# Pairing a minibinder with a blue copper protein

An exposed β-strand poses a particular chemical problem: its backbone already hydrogen-bonds to water, so a binder must replace those bonds while fitting its side chains among greasy and charged neighbours. Here the target is a blue (type 1) copper domain-containing protein from Bacillales, possibly a single domain of it, and the binder has 86 residues.

Target: MSNFVFSPATLEISKGDTVTFINRDEIGHTATADDESFDTGILEQDDEQKITFAKTGNFSYYCAPHPGMKGTIVVKDP

Starting binder: SNAFELRMGMLVVLDGNPGELPDYHYARFFSREELERMLRETEEMIEFWRRKARNSTSKRRRRRYRLYIRENEKLKRIIERKLREQ

Structure prediction before any mutation:
């Protein structure tokens, strides 16, 4: 299905933590939440964007141009 | 060997966690057969986004789908280049 991965595919964090999405590929990627709570837009090579997660929950997301590339941020109480 | 190396993804790093390596990216090794399959899949994805763009009545969505086409065309060129290196 998809030849791209978010690394790691599932990341467990605490409420209030900040996650950095970093693209090192020549190919542009997005991190786009299924629930629309965040969207980096296309990050080109060496671009990065930080997202702070203020609410607990499981936040699935994908790369919009490559929708088989999927990940999940699991946000738990400290 | 007949392995082709490609970097294939995005790093997801928790700020303030020194155990996560910011320069690491997953490097994957692909056979020629796998690259040929990836090329066909990439061509299908380009056509998928072209169809979405043709069928959309929203100028904003059409612009967005054209950006996705561009990213998949970059991937196609990379795979084609790797296939020529062998």
């Amino acid at each position: 299905m998809s030849n791209f991965v978010f690394s790691p595919a599932t990341l467990e964090i605490s409420k209030g933590d900040t996650v950095t999405f970093i693209n090192r590929d020549e190919i542009g990627h997005t991190a786009t939440a299924d629930d629309e709570s965040f969207d980096t837009g296309i990050l080109e090579q060496d671009d990065e964007q930080k997202i702070t997660f203020a609410k607990t929950g499981n936040f699935s997301y994908y790369c919009a141009p490559h929708p088989g590339m999927k990940g999940t941020i699991v946000v738990k109480d400290p | 060997s007949n392995a082709f190396e490609l970097r294939m993804g995005m790093l997801v790093v928790l700020d303030g966690n020194p155990g996560e390596l910011p320069d690491y990216h997953y490097a994957r090794f692909f056979s020629r057969e796998e690259l040929e399959r990836m090329l066909r899949e990439t061509e299908e994805m380009i056509e998928f986004w072209r169809r979405k763009a043709r069928n959309s009545t929203s100028k904003r969505r059409r612009r967005r789908y054209r950006l996705y086409i561009r990213e998949n065309e970059k991937l196609k060129r990379i795979i084609e280049r790797k296939l020529r290196e062998q």

All structures and binding outcomes here come from a predictive model, and none has been measured.

The binder starts with its second strand running between target Val5–Ser7 and Thr18–Ile22, while two helices cover nearby loops. Each step mutates the best design so far, initially this starting binder, and is judged against it.

## The paired strand and its neighbours

Step 1. Leu11→Glu/Val13→Tyr/Met45→Leu: keep or toss, binding-wise?

Prediction: Either, as modelled binding is about the same. On the strand, Glu11 adds a salt bridge to target Arg24 and Tyr13 packs on target Thr20, both keeping their backbone bonds. In the first helix, Leu45 only grazes target Pro67, where methionine packed. Gains and losses may cancel, and the starting binder stays.

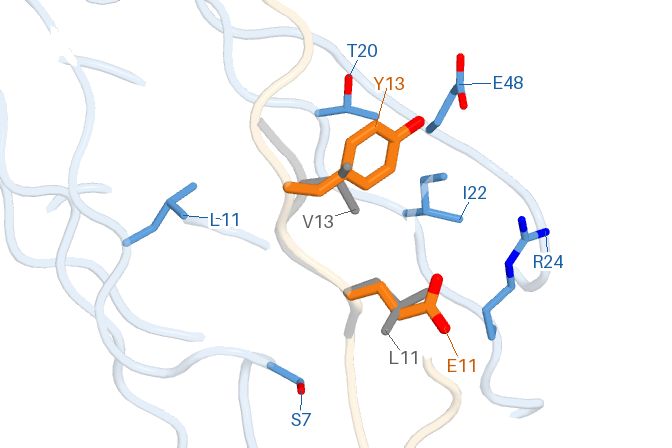
Leu11→Glu/Val13→Tyr near target Thr20, Ile22 and Arg24, with old side chains gray, new ones orange and target residues blue. In every panel, a dashed line is a polar contact in that particular model; the text counts only contacts that most of the models share.

Step 2. What is Met8→Val/Val12→Gln/Trp49→Leu/Tyr68→Ile likely to do to binding?

Prediction: Likely diminish it. Binder Val12 packed on target Phe6 and Phe21; glutamine hydrogen-bonds to target Pro8 and Tyr61 but leaves Phe6. Val8 loses the backbone bond to target Val5, and Leu49 lets go of target Pro65. The new polar bonds may not repay those losses.

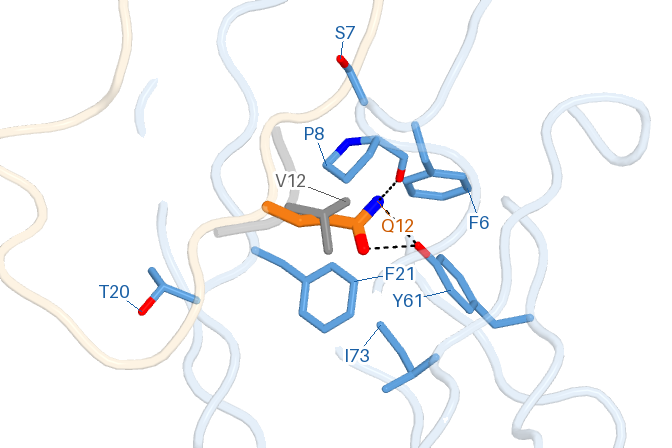
Val12→Gln among target Phe6, Pro8, Phe21 and Tyr61.

Step 3. What is the likely effect of Gly9→Ala/Leu11→Phe/Leu14→Val/Arg28→Val?

Prediction: Likely a loss in binding. Ala9 and Phe11 preserve their backbone bonds, and Val14 trades target Ile13 for target Leu11. Binder Arg28 and Glu41 both hydrogen-bonded to target Asn3, and both links vanish, plausibly loosening the target's N-terminal end.

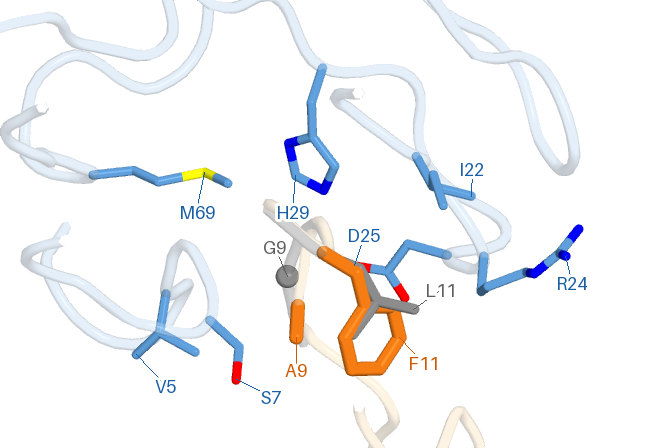
Leu11→Phe/Gly9→Ala beside target Ser7, Ile22, Arg24 and Asp25.

Step 4. Does Met8→Arg/Val12→Ile/Met38→Arg leave binding increased, decreased or unchanged?

Prediction: Decreased. Arg8 forms salt bridges with target Asp25 and Glu26, Arg38 hydrogen-bonds to target Met1 and Asn3, and Ile12 keeps valine's contacts. Binder Glu41 again loses target Asn3, but the contacts do not clearly explain the decline.

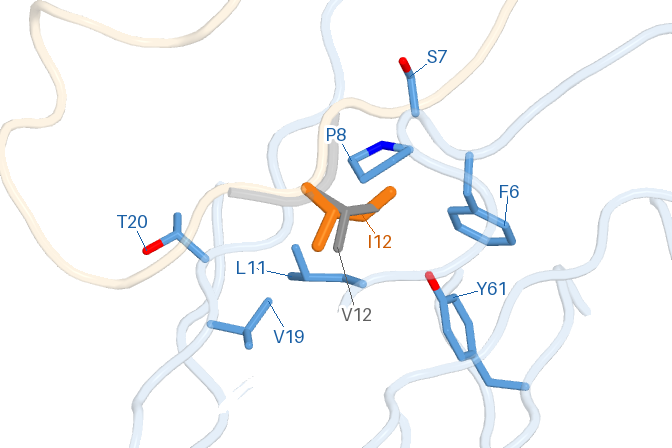
Val12→Ile near target Phe6, Ser7 and Tyr61.

Step 5. How does Leu14→Ala/Asp23→Ile/Glu41→Asn compare in affinity with the best design so far?

Prediction: It falls short. Binder Leu14 packed on target Ile13 and Asp17, whereas alanine touches only target Leu11. The shorter Asn41 misses target Asn3, and position 23 makes no steady contact either way. Lost reach is a reasonable explanation.

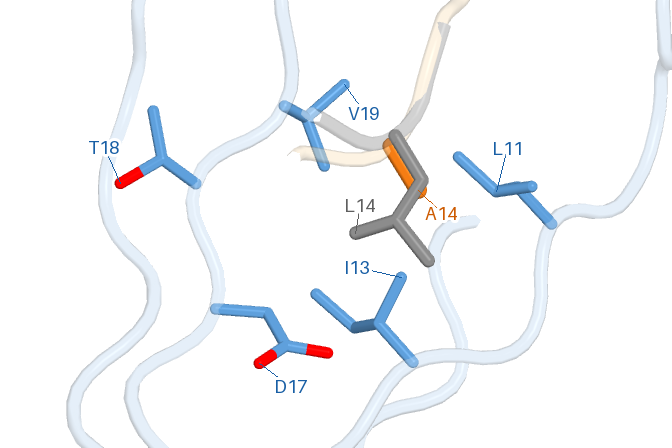
Leu14→Ala near target Leu11, Ile13 and Asp17.

Step 6. Val13→Asn/Leu14→Trp/Met38→Asp: keep or toss?

Prediction: Toss, since computed binding worsens. The pose shifts, Asn13 and Trp14 leave the target, and Asp38 no longer packs on target Asn3. Binder Asn2 now pairs with target Thr18. Asparagine's poor fit to β-strands or tryptophan's bulk could disturb the original pairing.

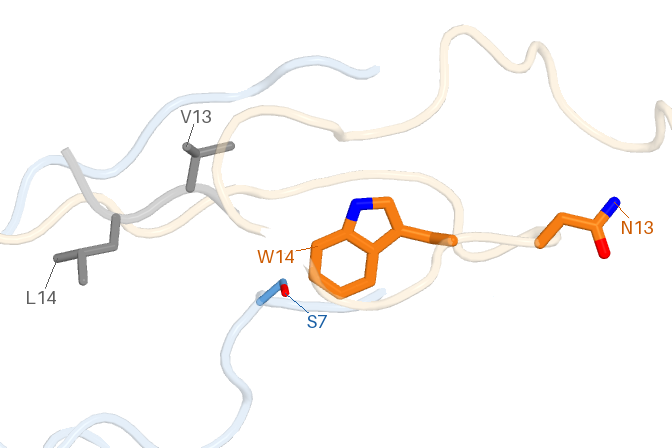
Leu14→Trp/Val13→Asn with target Ser7, the old binder laid onto the new pose.

## The helices and the strand's entrance

Step 7. What is Leu11→Val/Tyr68→Met/Ile78→Lys/Lys82→Ala likely to do to binding?

Prediction: Likely diminish it greatly. The model cannot place this binder reliably, so its new contacts are unknown. In the second helix, Tyr68 had covered target Ala64 and Pro65, and Ile78 had packed on target Glu26 and Ile27. Removing a ring and putting charge beside Ile27 are possible causes.

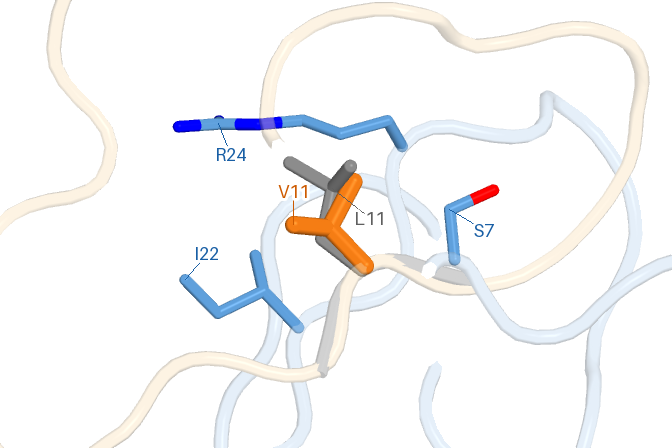
Leu11→Val with target Ser7, Ile22 and Arg24.

Step 8. What is the likely effect of Arg7→Asn/Met8→Trp/Glu71→Ser/Leu75→Pro?

Prediction: Likely a loss in binding. Trp8 gives up the backbone bond to target Val5, and Ser71 leaves target Gly28 and Ile42 for Pro65 and His66. Pro75 still touches target Phe4 and Ile27, but proline lacks the amide hydrogen a helix needs and may distort it.

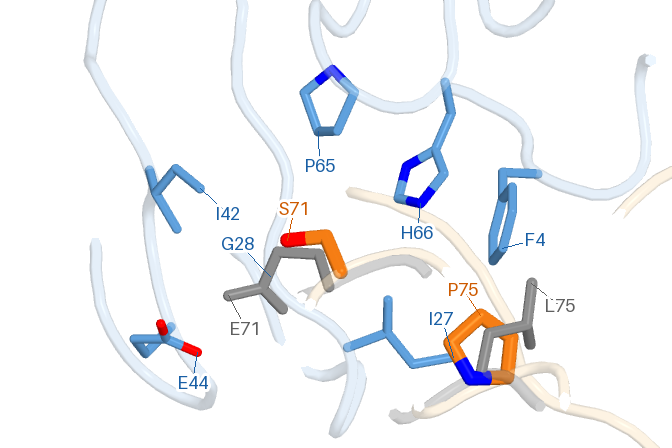
Glu71→Ser/Leu75→Pro near target Phe4, Ile27, Gly28, Ile42 and Pro65.

Step 9. With Leu11→Glu/Val13→Tyr/Trp49→Phe, is binding increased, decreased or unchanged?

Prediction: Increased, and all three mutations carry forward. Phe49 loses tryptophan's hydrogen bond but still packs on target Pro65, as suits an aromatic ring. The pose shifts: Glu11 and Tyr13 lose steady contact, and binder Met8 enters the pocket by target Phe6 and Phe21 that binder Met10 had filled.

The same two strand mutations brought no gain in step 1, which makes Phe49 a candidate, though that step also changed position 45. A similar shift accompanied a loss in step 6, so the pose alone does not explain the gain.

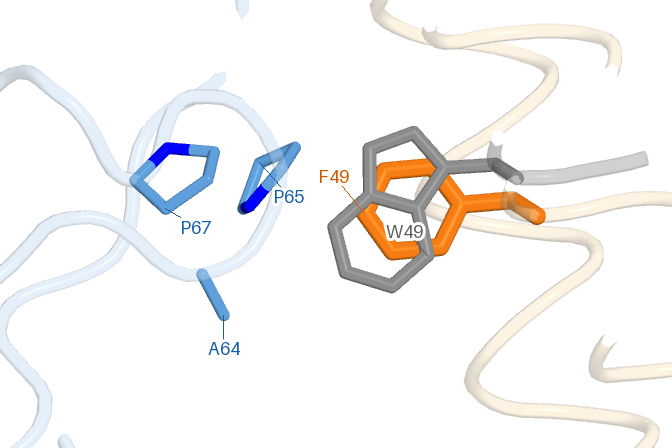
Trp49→Phe beside target Ala64, Pro65 and Pro67.

Step 10. How does Met8→Ala/Gly19→Pro/Met45→Leu/Ile78→Leu compare with the best design so far?

Prediction: It outperforms that design in modelled affinity, and all four mutations carry forward. The strand shifts back, with Ala8 bonding to target Val5 and Asp25 and binder Met10 returning to the pocket. Perhaps removing a competing methionine favors one alignment. Leu45 retains target Pro67, Leu78 retains target Glu26 and Ile27, and Pro19 makes no steady contact.

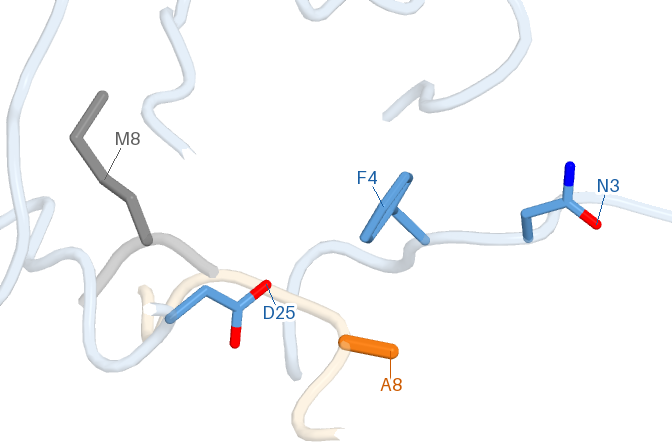
Met8→Ala near target Asn3, Phe4 and Asp25, the old binder laid onto the new pose.

Step 11. Asn72→Val/Lys74→Ala/Leu78→Met: keep or toss?

Prediction: Toss, as expected binding is far worse. Valine cannot reproduce Asn72's hydrogen bonds to target Pro65 and His66. Ala74 loses the salt bridge to target Glu44, and Met78 keeps target Ile27 but drops Glu26. The second helix appears to need polar partners as well as packing.

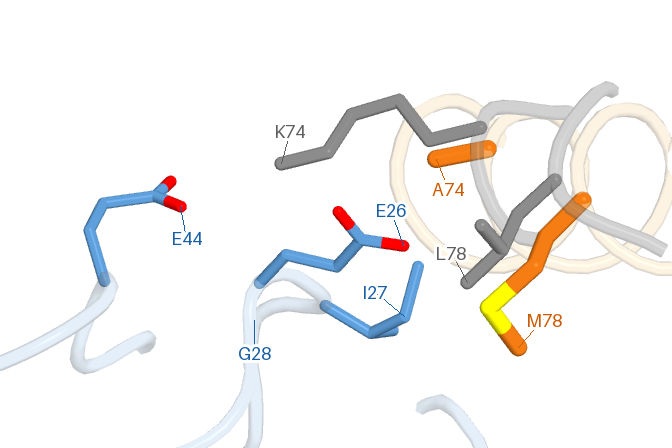
Leu78→Met/Lys74→Ala near target Glu26, Ile27 and Glu44.

## The pocket and the strand's flanks

Step 12. What is Gly9→Asn/Tyr13→Asp/Leu14→Glu likely to do to binding?

Prediction: Likely diminish it sharply. The pose shifts and all three positions disengage, giving up target Asp25, Thr20 and Asp17 respectively. Asparagine and aspartate are poor strand formers, and Glu14 would bring negative charge toward target Asp17, so the pairing may be undermined in several places.

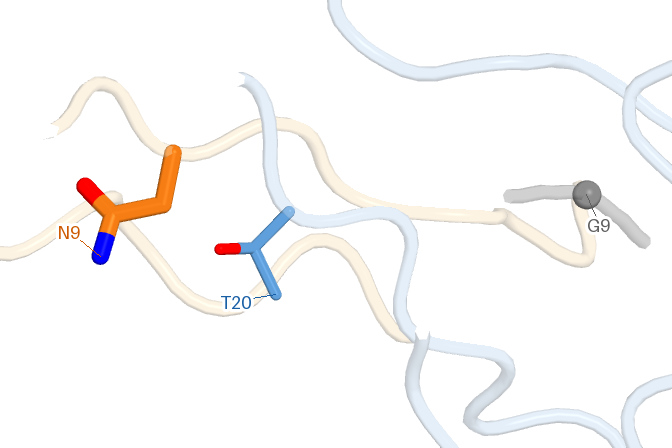
Gly9→Asn with target Thr20, the old binder laid onto the new pose.

Step 13. What is the likely effect of Arg7→Leu/Met10→His/Tyr13→Asn/Arg70→Lys?

Prediction: Likely a large loss in binding. Binder Met10 nestled against target Phe6, Phe21, Ile22 and Met69; in the shifted pose, histidine sits by target Phe4 and Asp25 instead. A polar ring probably suits that greasy pocket poorly. Asn13 also loses target Thr20, and Lys70 loses target Glu44.

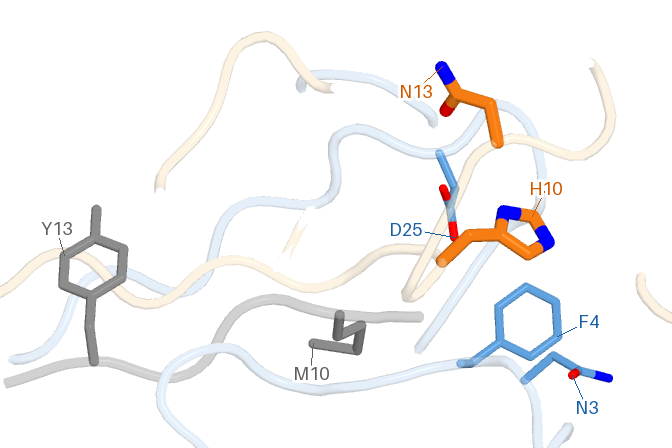
Met10→His/Tyr13→Asn with target Asn3, Phe4 and Asp25, the old binder laid onto the new pose.

Step 14. Does Met10→Leu/Val12→Gln/Leu14→Asn/Glu71→Gln leave binding increased, decreased or unchanged?

Prediction: Decreased, by a wide margin. Leu10 stays in the pocket but misses target Phe21 and Met69, and Gln12 again leaves target Phe6. Asn14 hydrogen-bonds to target Asp17, and Gln71 replaces a like-charge encounter with target Glu44 by a hydrogen bond. Poorer hydrophobic filling seems to outweigh these additions.

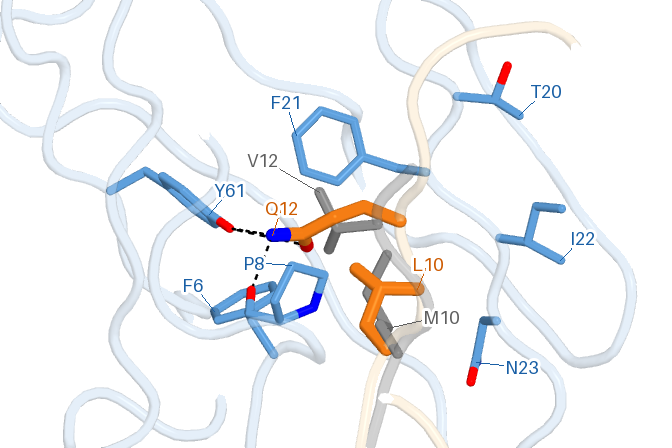
Met10→Leu/Val12→Gln among target Phe6, Phe21, Ile22 and Tyr61.

Step 15. How does Gly9→Leu/Tyr13→Lys/Leu14→Tyr/Leu78→Ile compare with the best design so far?

Prediction: It falls short in computed affinity. Leu9 adds packing on target Val5, Ser7 and Arg24, Tyr14 moves from target Asp17 to Ile13, and Ile78 keeps leucine's contacts. Lys13 gives up packing on target Thr20 and approaches target Arg24, where repulsion may contribute.

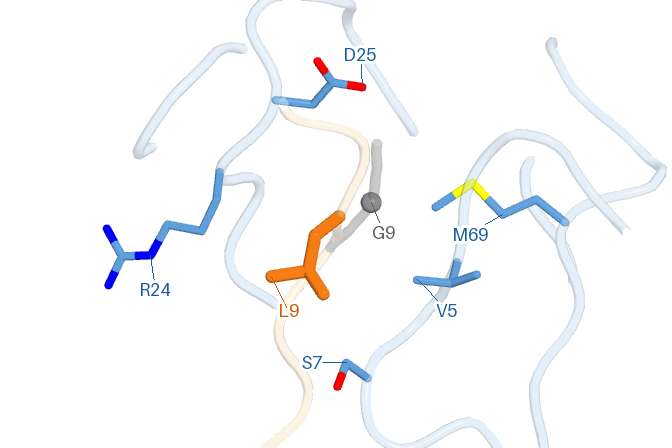
Gly9→Leu beside target Val5, Ser7, Arg24 and Asp25.

Step 16. Glu11→Trp/Tyr13→Val/Leu14→Ala/Leu45→Arg: keep or toss?

Prediction: Toss, because modelled binding worsens. Trp11 forfeits the salt bridge to target Arg24, Val13 stops packing on target Thr20, and Ala14 leaves target Asp17. Arg45 moves from target Pro67 to His66. The backbone bonds at binder positions 11 and 13 survive, which suggests that side-chain fit matters too.

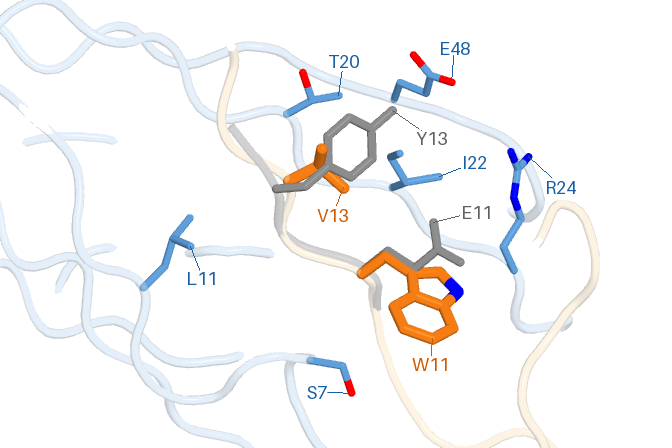
Glu11→Trp/Tyr13→Val near target Thr20, Ile22 and Arg24.

Step 17. What is Tyr26→Asn/Lys59→Ser/Ile79→Leu likely to do to binding?

Prediction: Likely very little, and the mutations are not adopted. None of these binder positions held a steady target contact beforehand, and afterward only the loop residue Asn26 brushes target Ser7, Arg24 and Asp25. Their place outside the main interface probably explains the tolerance.

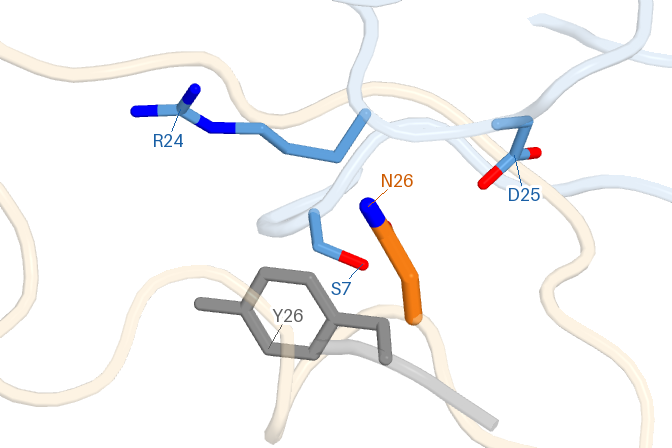
Tyr26→Asn near target Ser7, Arg24 and Asp25.

## The whole interface

The best design overall comes from step 10 and carries Met8→Ala/Leu11→Glu/Val13→Tyr/Gly19→Pro/Met45→Leu/Trp49→Phe/Ile78→Leu. It is predicted to bind better than the starting binder, with a confidently modelled interface.

Final binder: SNAFELRAGMEVYLDGNPPELPDYHYARFFSREELERMLRETEELIEFFRRKARNSTSKRRRRRYRLYIRENEKLKRLIERKLREQ

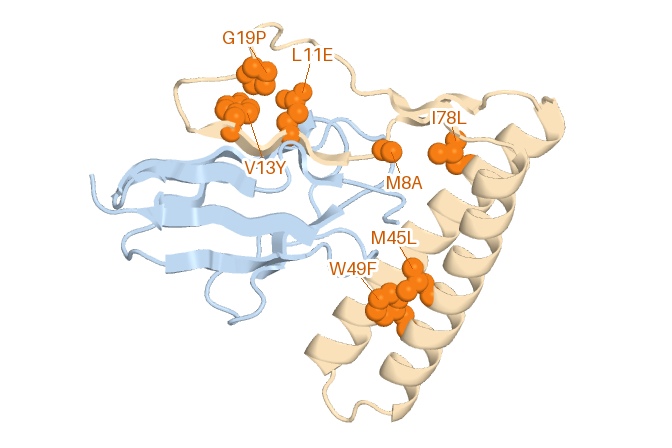
The final complex, with the target pale blue, the binder pale orange and side chains that differ from the start as orange spheres.

Because mutations always come in groups, preferences at single positions remain inferences. The predictions favor a binder strand paired with target Val5, Ser7, Thr18, Thr20 and Ile22. Small residues at binder positions 8 and 9 lead into it, and flexible Met10 and compact Val12 pack against target Phe6 and Phe21. Further along, Glu11 meets target Arg24, Tyr13 covers target Thr20, Leu14 rests on target Asp17, and Asp15 pairs with target Lys50.

Around the strand, the predictions favor hydrophobic binder side chains: Leu45, Phe49 and Tyr68 over target Ala64, Pro65 and Pro67, and Leu75 and Leu78 on target Ile27. They also favor keeping polar partners, with binder Arg28 and Glu41 at target Asn3, Asn72 at target Pro65 and His66, and Arg70 and Lys74 at target Glu44.

The predictions disfavor designs with polar residues at binder positions 10 and 12, poor strand formers at 13, proline within the second helix, or extra hydrogen bonds bought at the expense of hydrophobic packing.